Designing a helical minibinder against a TIGR03067 domain-containing protein

The site on this TIGR03067 domain-containing protein from Planctomycetia posed a problem of mixed chemistry. Its strands presented mostly small or aliphatic side chains, while the surrounding loops mingled these with polar and charged groups. A helical binder had to cover the greasy surface without stranding the polar groups beside it. All structures and outcomes described here were computed, and none was tested in the laboratory.

The target sequence was: MADDESADTKDQTVQGTWVLQSAIAEGSTVLTKGAAEITLGKETYLTRMSGNVVDKGTYIENKNQKPWRMDLVSKQLDGKLQAIYKLEKGQLIVCYAIGKDTMRPKAFDAGRPGVVVITYKRK

The starting design, a 90-residue minibinder, was: EEEEEEEEEEEDEEEERRFFFSRRRMRRAFRELFKEFRRALREYRRLLRSGRASEEAFRAFYRRMRAFRRFMMFFSGKFFKRFLARRARQ

Backbone model:
């Protein structure tokens, strides 16, 4: 499917290193610019805070529906995150539930209790 | 000196390197979360001392602190839970 539409999606790819611009929960900033970096490889990711690895794991994208979905298997959490994500003007925006409720969010609603919306910019 | 918990933690980290992420690195990383939390507290205290802490400012501060606490408990709680689970298997 993607092959038929040309596989040249470098500008649309999530792969690369991204610097956190904000993490917002319940409408409040909980992490500020530069607090974290995430490096996404082909099927792997690694998250650093202040140069220290705080998480790593694997991820899978699903672009067959909107919002686009990302499933991450996290080593730190010892579990799976069901996220939604988007790419906008050089930013990667990810939203997932925080806590025991692992249900995928339906929208990027940073005001909704129990979710976090994280905005990244390419390093 | 009765502050020797850090040394014992370092010894545990050496023994745990074969199993998962270093606890010392994770503790240092999560220290950054506590710095931002304390920064928010200092900002609000400044408003209180200056007499500019309106009801709106207080409610915004309260929501921020609650969000911080939930976010920190999510990440730090998982860290401690994983650490305790490993010790329980020993």
């Amino acid at each position: 499917m993607a092959d038929d539409e040309s596989a040249d999606t470098k500008d649309q790819t999530v792969q690369g290193t991204w610097v956190l611009q904000s993490a917002i929960a319940e409408g409040s900033t909980v992490l500020t610019k530069g607090a974290a970096e995430i490096t996404l490889g082909k099927e792997t990711y690694l998250t650093r805070m202040s140069g220290n690895v705080v998480d790593k794991g694997t991820y899978i994208e699903n672009k067959n529906q909107k919002p686009w979905r990302m499933d991450l298997v996290s080593k730190q959490l010892d579990g799976k995150l069901q996220a939604i994500y988007k790419l906008e003007k050089g930013q990667l925006i990810v939203c997932y539930a925080i806590g025991k409720d692992t249900m995928r969010p339906k929208a990027f609603d940073a005001g909704r209790p129990g979710v976090v919306v994280i905005t990244y910019k390419r390093k | 000196e009765e502050e020797e918990e850090e040394e014992e933690e370092e010894e545990d980290e050496e023994e745990e390197r074969r199993f998962f992420f270093s606890r010392r690195r994770m503790r240092r990383a999560f220290r950054e979360l506590f710095k931002e939390f304390r920064r928010a507290l200092r900002e609000y205290r400044r408003l209180l001392r200056s007499g500019r802490a309106s009801e709106e400012a207080f409610r915004a501060f309260y929501r921020r602190m609650r969000a911080f606490r939930r976010f920190m408990m999510f990440f730090s709680g998982k860290f401690f839970k994983r650490f305790l689970a490993r010790r329980a298997r020993q």

It met the target through helices 2 and 3. Each mutant was built from the working design, the best up to that point, and compared with it. All mutations were in the binder.

F74I, in helix 3, increased predicted affinity. Like the phenylalanine, Ile74 lay against target Leu77, Leu81 and Ile98, and its backbone added a hydrogen bond to target Gln76. The binder shifted, bringing its Arg70 onto target Ile98 and its Phe71 onto target Ala23 and Ile118. The smaller, branched side chain probably let the helix settle better. This mutant became the working design.

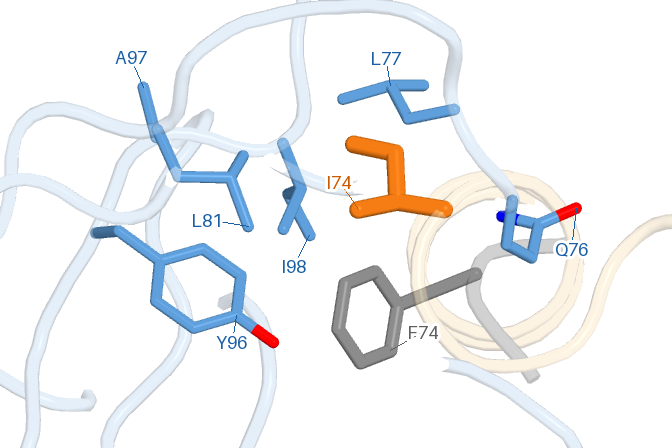
F74I near target Leu77, Leu81 and Ile98, with the old binder overlaid on the new pose, the old side chain gray, the new one orange and target residues blue. Throughout, dashed lines are the polar contacts of just the one model drawn; the text counts only contacts that most of the models share.

F68Y with M72W, both in helix 3, was predicted to bind far worse. Phe68 had touched target Val30, and Met72 target Met49, but the mutant could not be placed reliably. Either the added hydroxyl or the bulky indole may have disturbed this nonpolar contact.

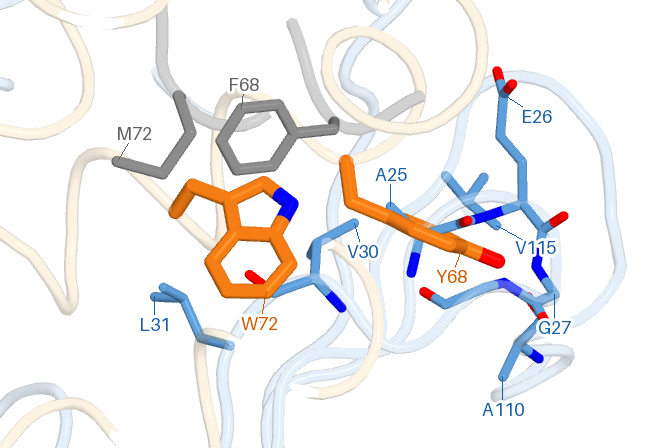
F68Y and M72W overlaid on the earlier pose, near target Ser28, Val30 and Leu31.

With R25A, in helix 2, predicted affinity was higher. The arginine had hydrogen-bonded to the backbone of target Ser50, whereas alanine rested against target Asn52 and bonded to it through its own backbone. Binder Glu36 also gained contact with target Thr29, Val30 and Thr32. Removing the long side chain may have allowed a closer approach, and the mutation was kept.

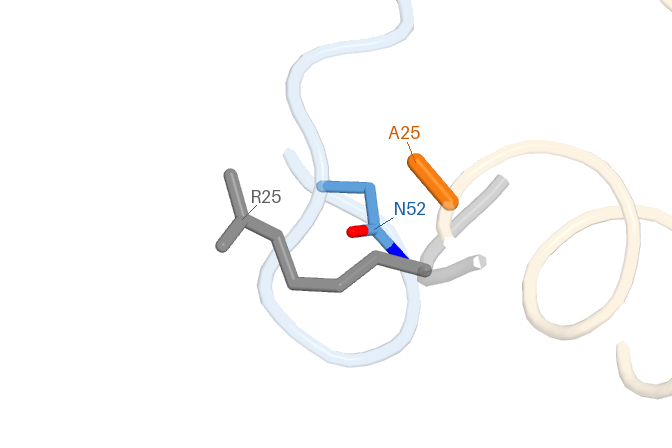
R25A beside target Asn52, with the old binder overlaid on the new pose.

M26R, next along helix 2, lowered predicted affinity sharply. Met26 had no consistent partner in the working design. The arginine bonded to the backbone of target Lys75, but the binder moved and its Glu36 lost the contacts just gained, which may have cost more than the new bond returned.

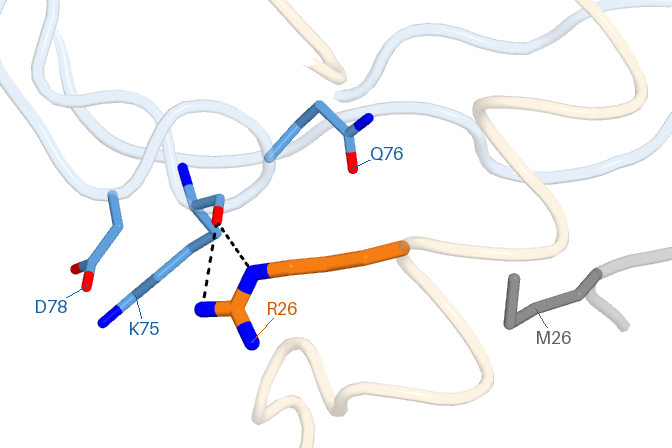
M26R near target Lys75, Gln76 and Asp78, with the old binder overlaid on the new pose.

R64T, in helix 3, also caused a large decrease in predicted affinity. Arg64 had leaned on target Ser28, and with threonine no dependable binding mode emerged. A short side chain branched at its beta carbon may have lacked the reach, or suited the helix poorly.

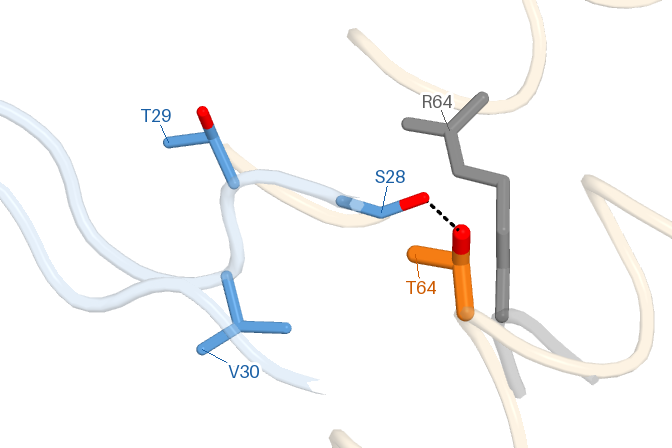
R64T near target Ser28, Thr29 and Val30.

The helix 2 combination A29G, F30W and L33V was predicted to bind worse. Trp30 reached target Met49, which Phe30 had not, while position 33 traded Met49 for target Leu31. Gly29, like the alanine, only grazed the target. The pose changed and binder Glu36 again lost its partners. Glycine may have loosened the helix, though the mutations could not be judged separately.

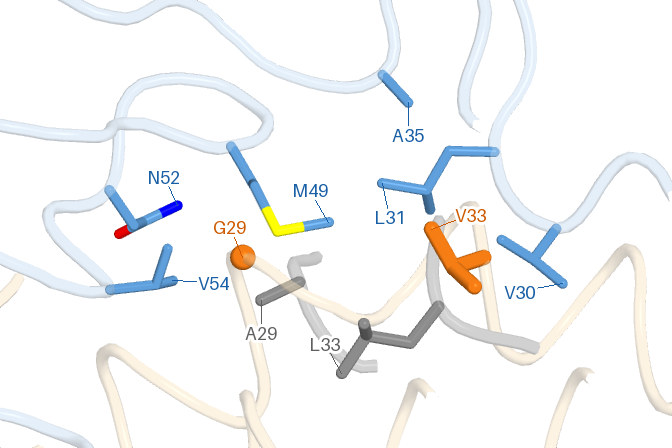
L33V and A29G near target Leu31, Met49, Asn52 and Val54.

The reversion I74F made predicted affinity much lower. The ring touched the same target residues as isoleucine, Leu77, Leu81, Tyr96 and Ile98, but the backbone bond to Gln76 disappeared. The binder shifted and its Phe71 left target Ala23, suggesting that the ring fitted only by displacing the helix.

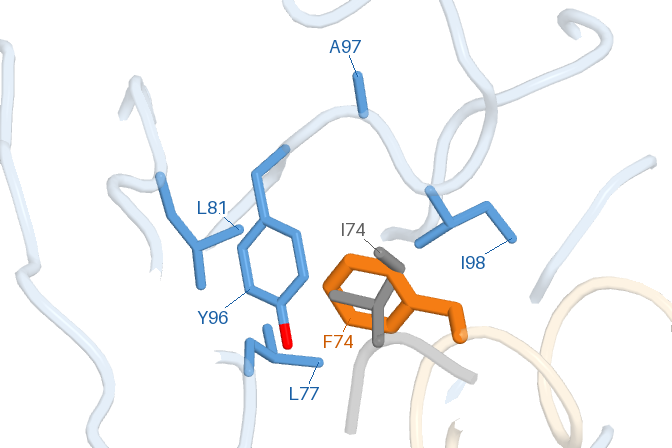
I74F among target Leu77, Leu81, Tyr96 and Ile98.

F20R with M26R was predicted to bind much worse. Phe20, in a binder loop, had covered target Val54 and Gln76. Its replacement found no lasting partner, while Arg26 met Gln76 in an altered pose. Losing nonpolar cover was plausibly harmful, but M26R had already fared badly alone.

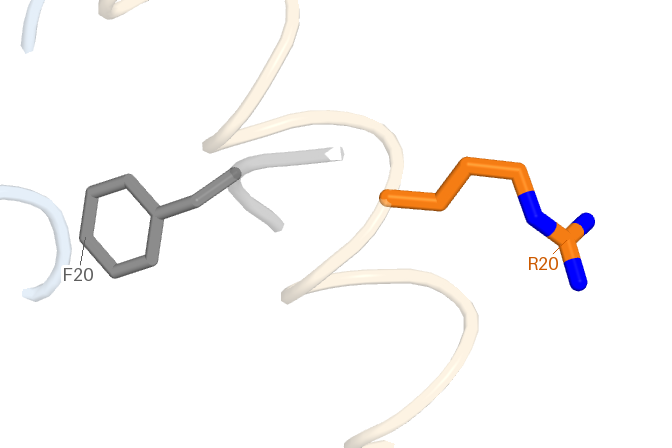
F20R, with the old binder overlaid on the new pose and no target residue close enough to draw.

Pairing M26R with S76L increased predicted affinity. Arg26 made no stable contact. In helix 3, Ser76 had only brushed target Gln76, whereas leucine lay against target Val54. Binder Lys78 gained a backbone-to-backbone hydrogen bond with Gln76, and binder Phe79 settled against the same residue, although the backbone bonds from binder positions 74 and 77 were lost. Since M26R alone had been unfavorable on the same working design, the gain pointed to the leucine, probably through its covering of the valine. Both mutations were carried forward.

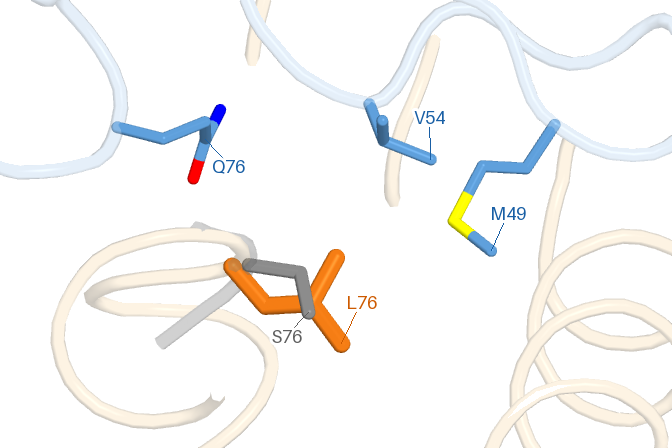
S76L near target Met49, Val54 and Gln76.

With R64I, predicted affinity fell steeply. The arginine's contact with target Ser28 gave way to a complex too uncertain to interpret. Polar threonine and nonpolar isoleucine thus fared alike, suggesting that length, charge or helix preference mattered here.

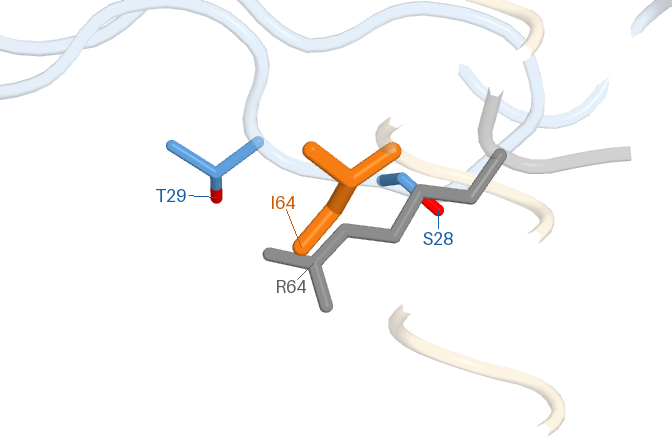
R64I beside target Ser28 and Thr29.

I74D was predicted to bind far worse. Isoleucine had nestled among target Leu77, Leu81, Tyr96 and Ile98, and the aspartate mutant had no credible pose. A carboxylate in that hydrophobic pocket would probably shed water with little compensation.

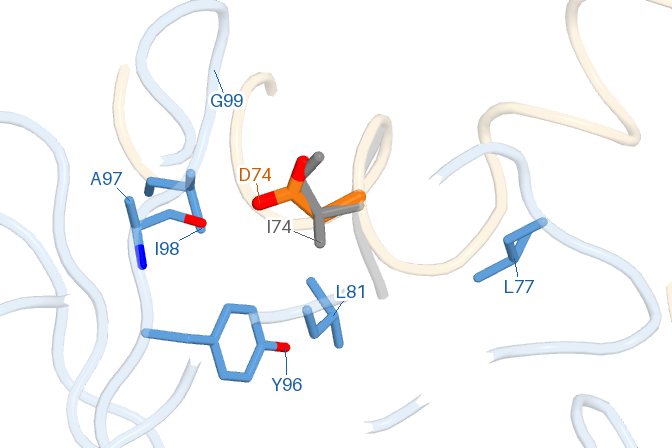
I74D near target Leu77, Leu81, Tyr96 and Ile98.

E9D, F30W and L33V together raised predicted affinity. Neither position 9, in helix 1, nor position 30 held a steady contact before or after. Val33 kept the leucine's contact with target Met49 but released Leu31. Binder Glu32 gained target Ala35 and Met49, and binder Ala25 re-formed its backbone bond to target Asn52. The earlier combination containing F30W and L33V had included A29G and used a different working design, so no single mutation could be credited. All three were kept.

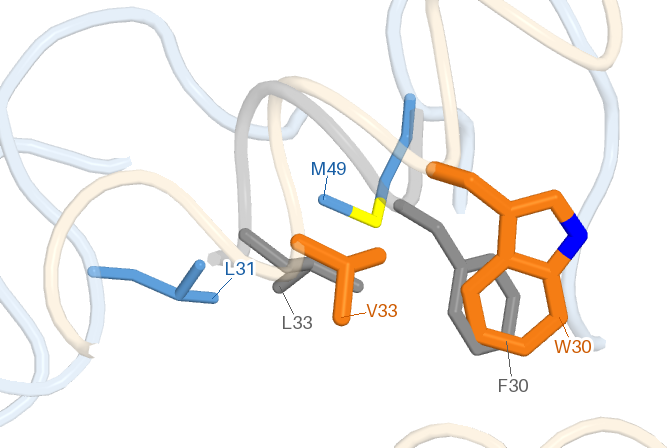
L33V and F30W near target Leu31 and Met49.

Repeating I74F on this working design decreased predicted affinity. The pocket contacts were unchanged, but binder Arg70 and Phe71 left target Ile98, and binder Arg66 lost its salt bridge to target Glu26. Again the ring seemed to act by disturbing its neighbors.

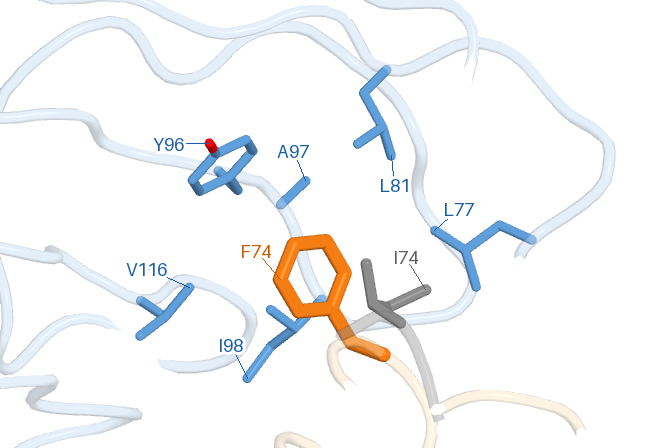
I74F near target Leu77, Leu81, Tyr96, Ile98 and Val116.

E15K, in helix 1, left predicted affinity about the same. The glutamate had only skimmed target Lys75 and Gln76, and lysine made no regular contact, so charge at this fringe seemed unimportant. The mutation was not kept.

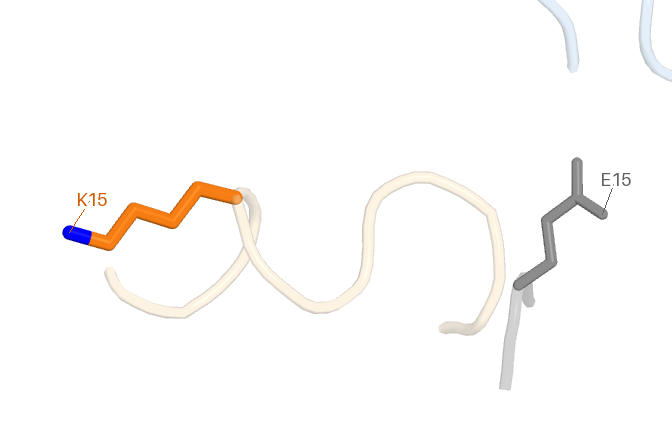
E15K, with the old binder overlaid on the new pose and no target residue close enough to draw.

For F75L, in helix 3, predicted affinity was far lower. Phe75 had spanned target Leu31, Ala36 and Thr47. Leucine lost these contacts and made only a backbone bond to target Gln76, while binder Lys78 lost its own bond to that residue. Although still hydrophobic, leucine was probably too small for this stretch of strand surface.

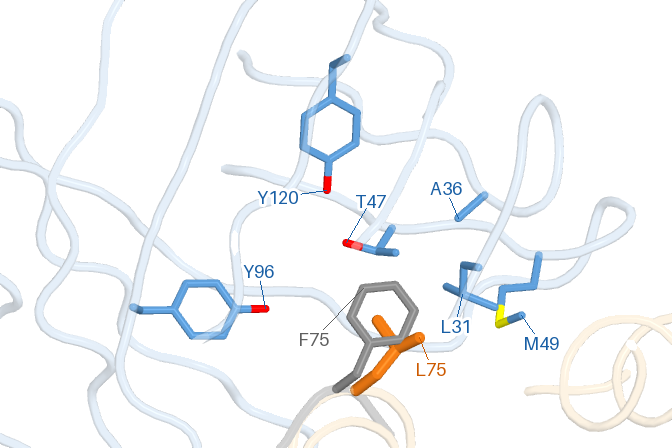
F75L near target Leu31, Ala36, Thr47 and Met49.

F19Q, in helix 1, made little difference to predicted affinity. The ring had rested on target Val53 and Gln76, while glutamine scarcely reached target Asn52 and Val53. The ring's contacts apparently contributed little, and the working design stood.

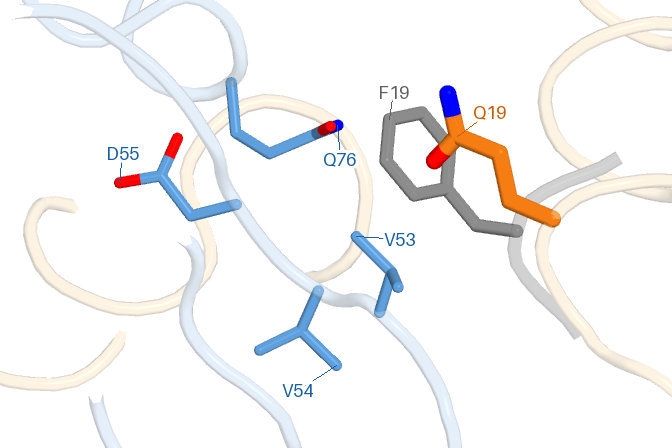
F19Q near target Val53, Val54 and Gln76.

E15L was predicted to bind about as well as the working design and was not adopted. Leucine gave up the faint contact with target Lys75 and Gln76 and found no other. Position 15 thus tolerated acidic, basic and nonpolar side chains.

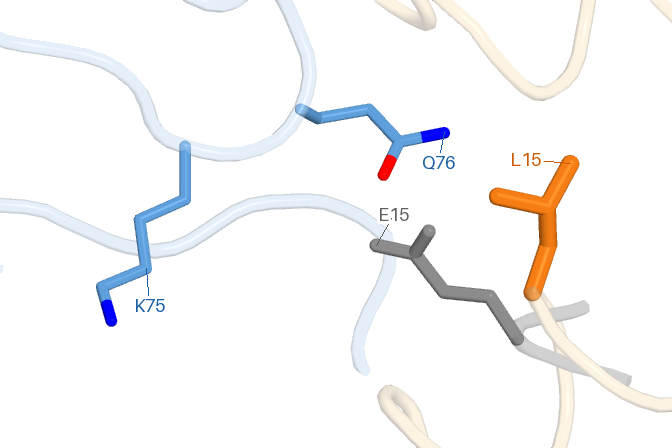
E15L near target Lys75 and Gln76.

With F19Y, predicted affinity was essentially unchanged. Tyrosine kept target Val53 and exchanged Gln76 for Lys56, consistent with a tolerant edge position. Phenylalanine was retained.

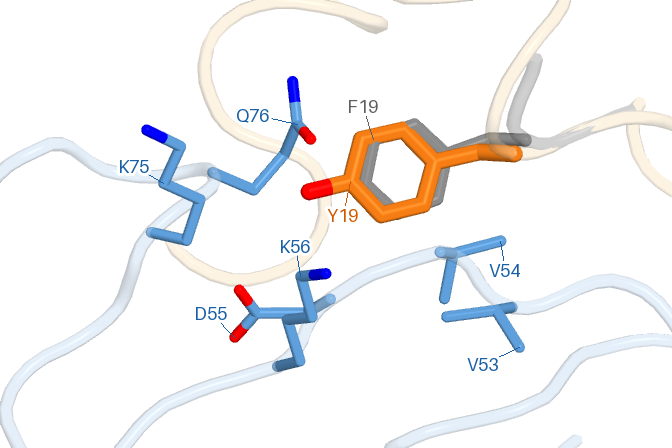
F19Y near target Val53, Lys56 and Gln76.

A25P with E36F, both in helix 2, was predicted to bind worse. Proline, which has no amide hydrogen, lost the backbone bond from Ala25 to target Asn52. Phe36 touched only target Val30, where glutamate had also reached Thr29 and Thr32. Either loss could have been responsible.

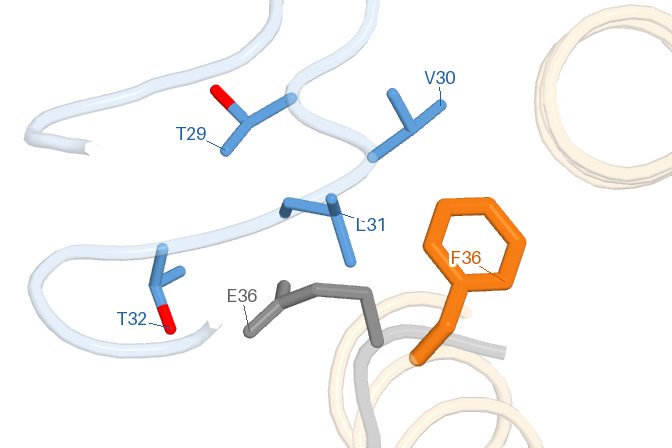
E36F near target Thr29, Val30, Leu31 and Thr32.

The best design overall carried E9D, R25A, M26R, F30W, L33V, F74I and S76L. It was predicted to bind far better than the starting design, with a confidently modelled interface.

Its sequence was: EEEEEEEEDEEDEEEERRFFFSRRARRRAWREVFKEFRRALREYRRLLRSGRASEEAFRAFYRRMRAFRRFMMIFLGKFFKRFLARRARQ

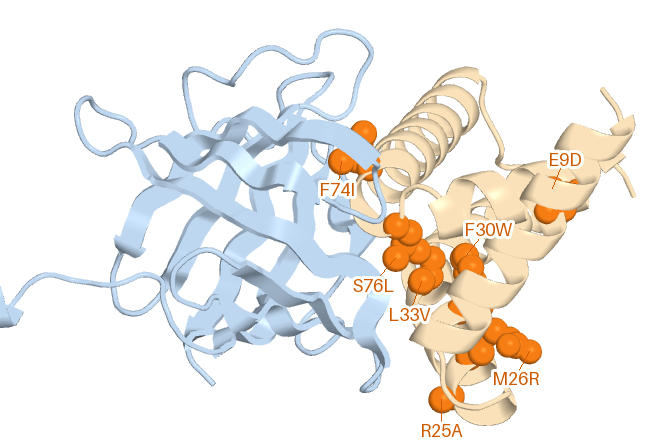
The final complex, with the target pale blue, the binder pale orange and side chains differing from the start as orange spheres.

The predictions favored a hydrophobic helix 3 with side chains sized to each patch. Binder position 74 preferred isoleucine to a ring or a charge in the pocket of target Leu77, Leu81, Tyr96 and Ile98. Position 75 preferred phenylalanine to leucine over target Leu31, Ala36 and Thr47, and position 76 favored leucine against target Val54. Binder Phe71 lay across the strands, and binder Arg66 and Arg70 formed salt bridges with target Glu26, although none of these was mutated.

Around that core, the predictions favored arginine at binder position 64 beside target Ser28, and alanine at 25, with its backbone free to bond to target Asn52. Binder positions 15 and 19 were permissive. Changes to avoid were short beta-branched residues at 64, arginine at 26 without Leu76, and enlarging 68 and 72 together. The combinations containing Arg20, Gly29, or Pro25 with Phe36 were also disfavored, although the individual effects of those residues remained unresolved.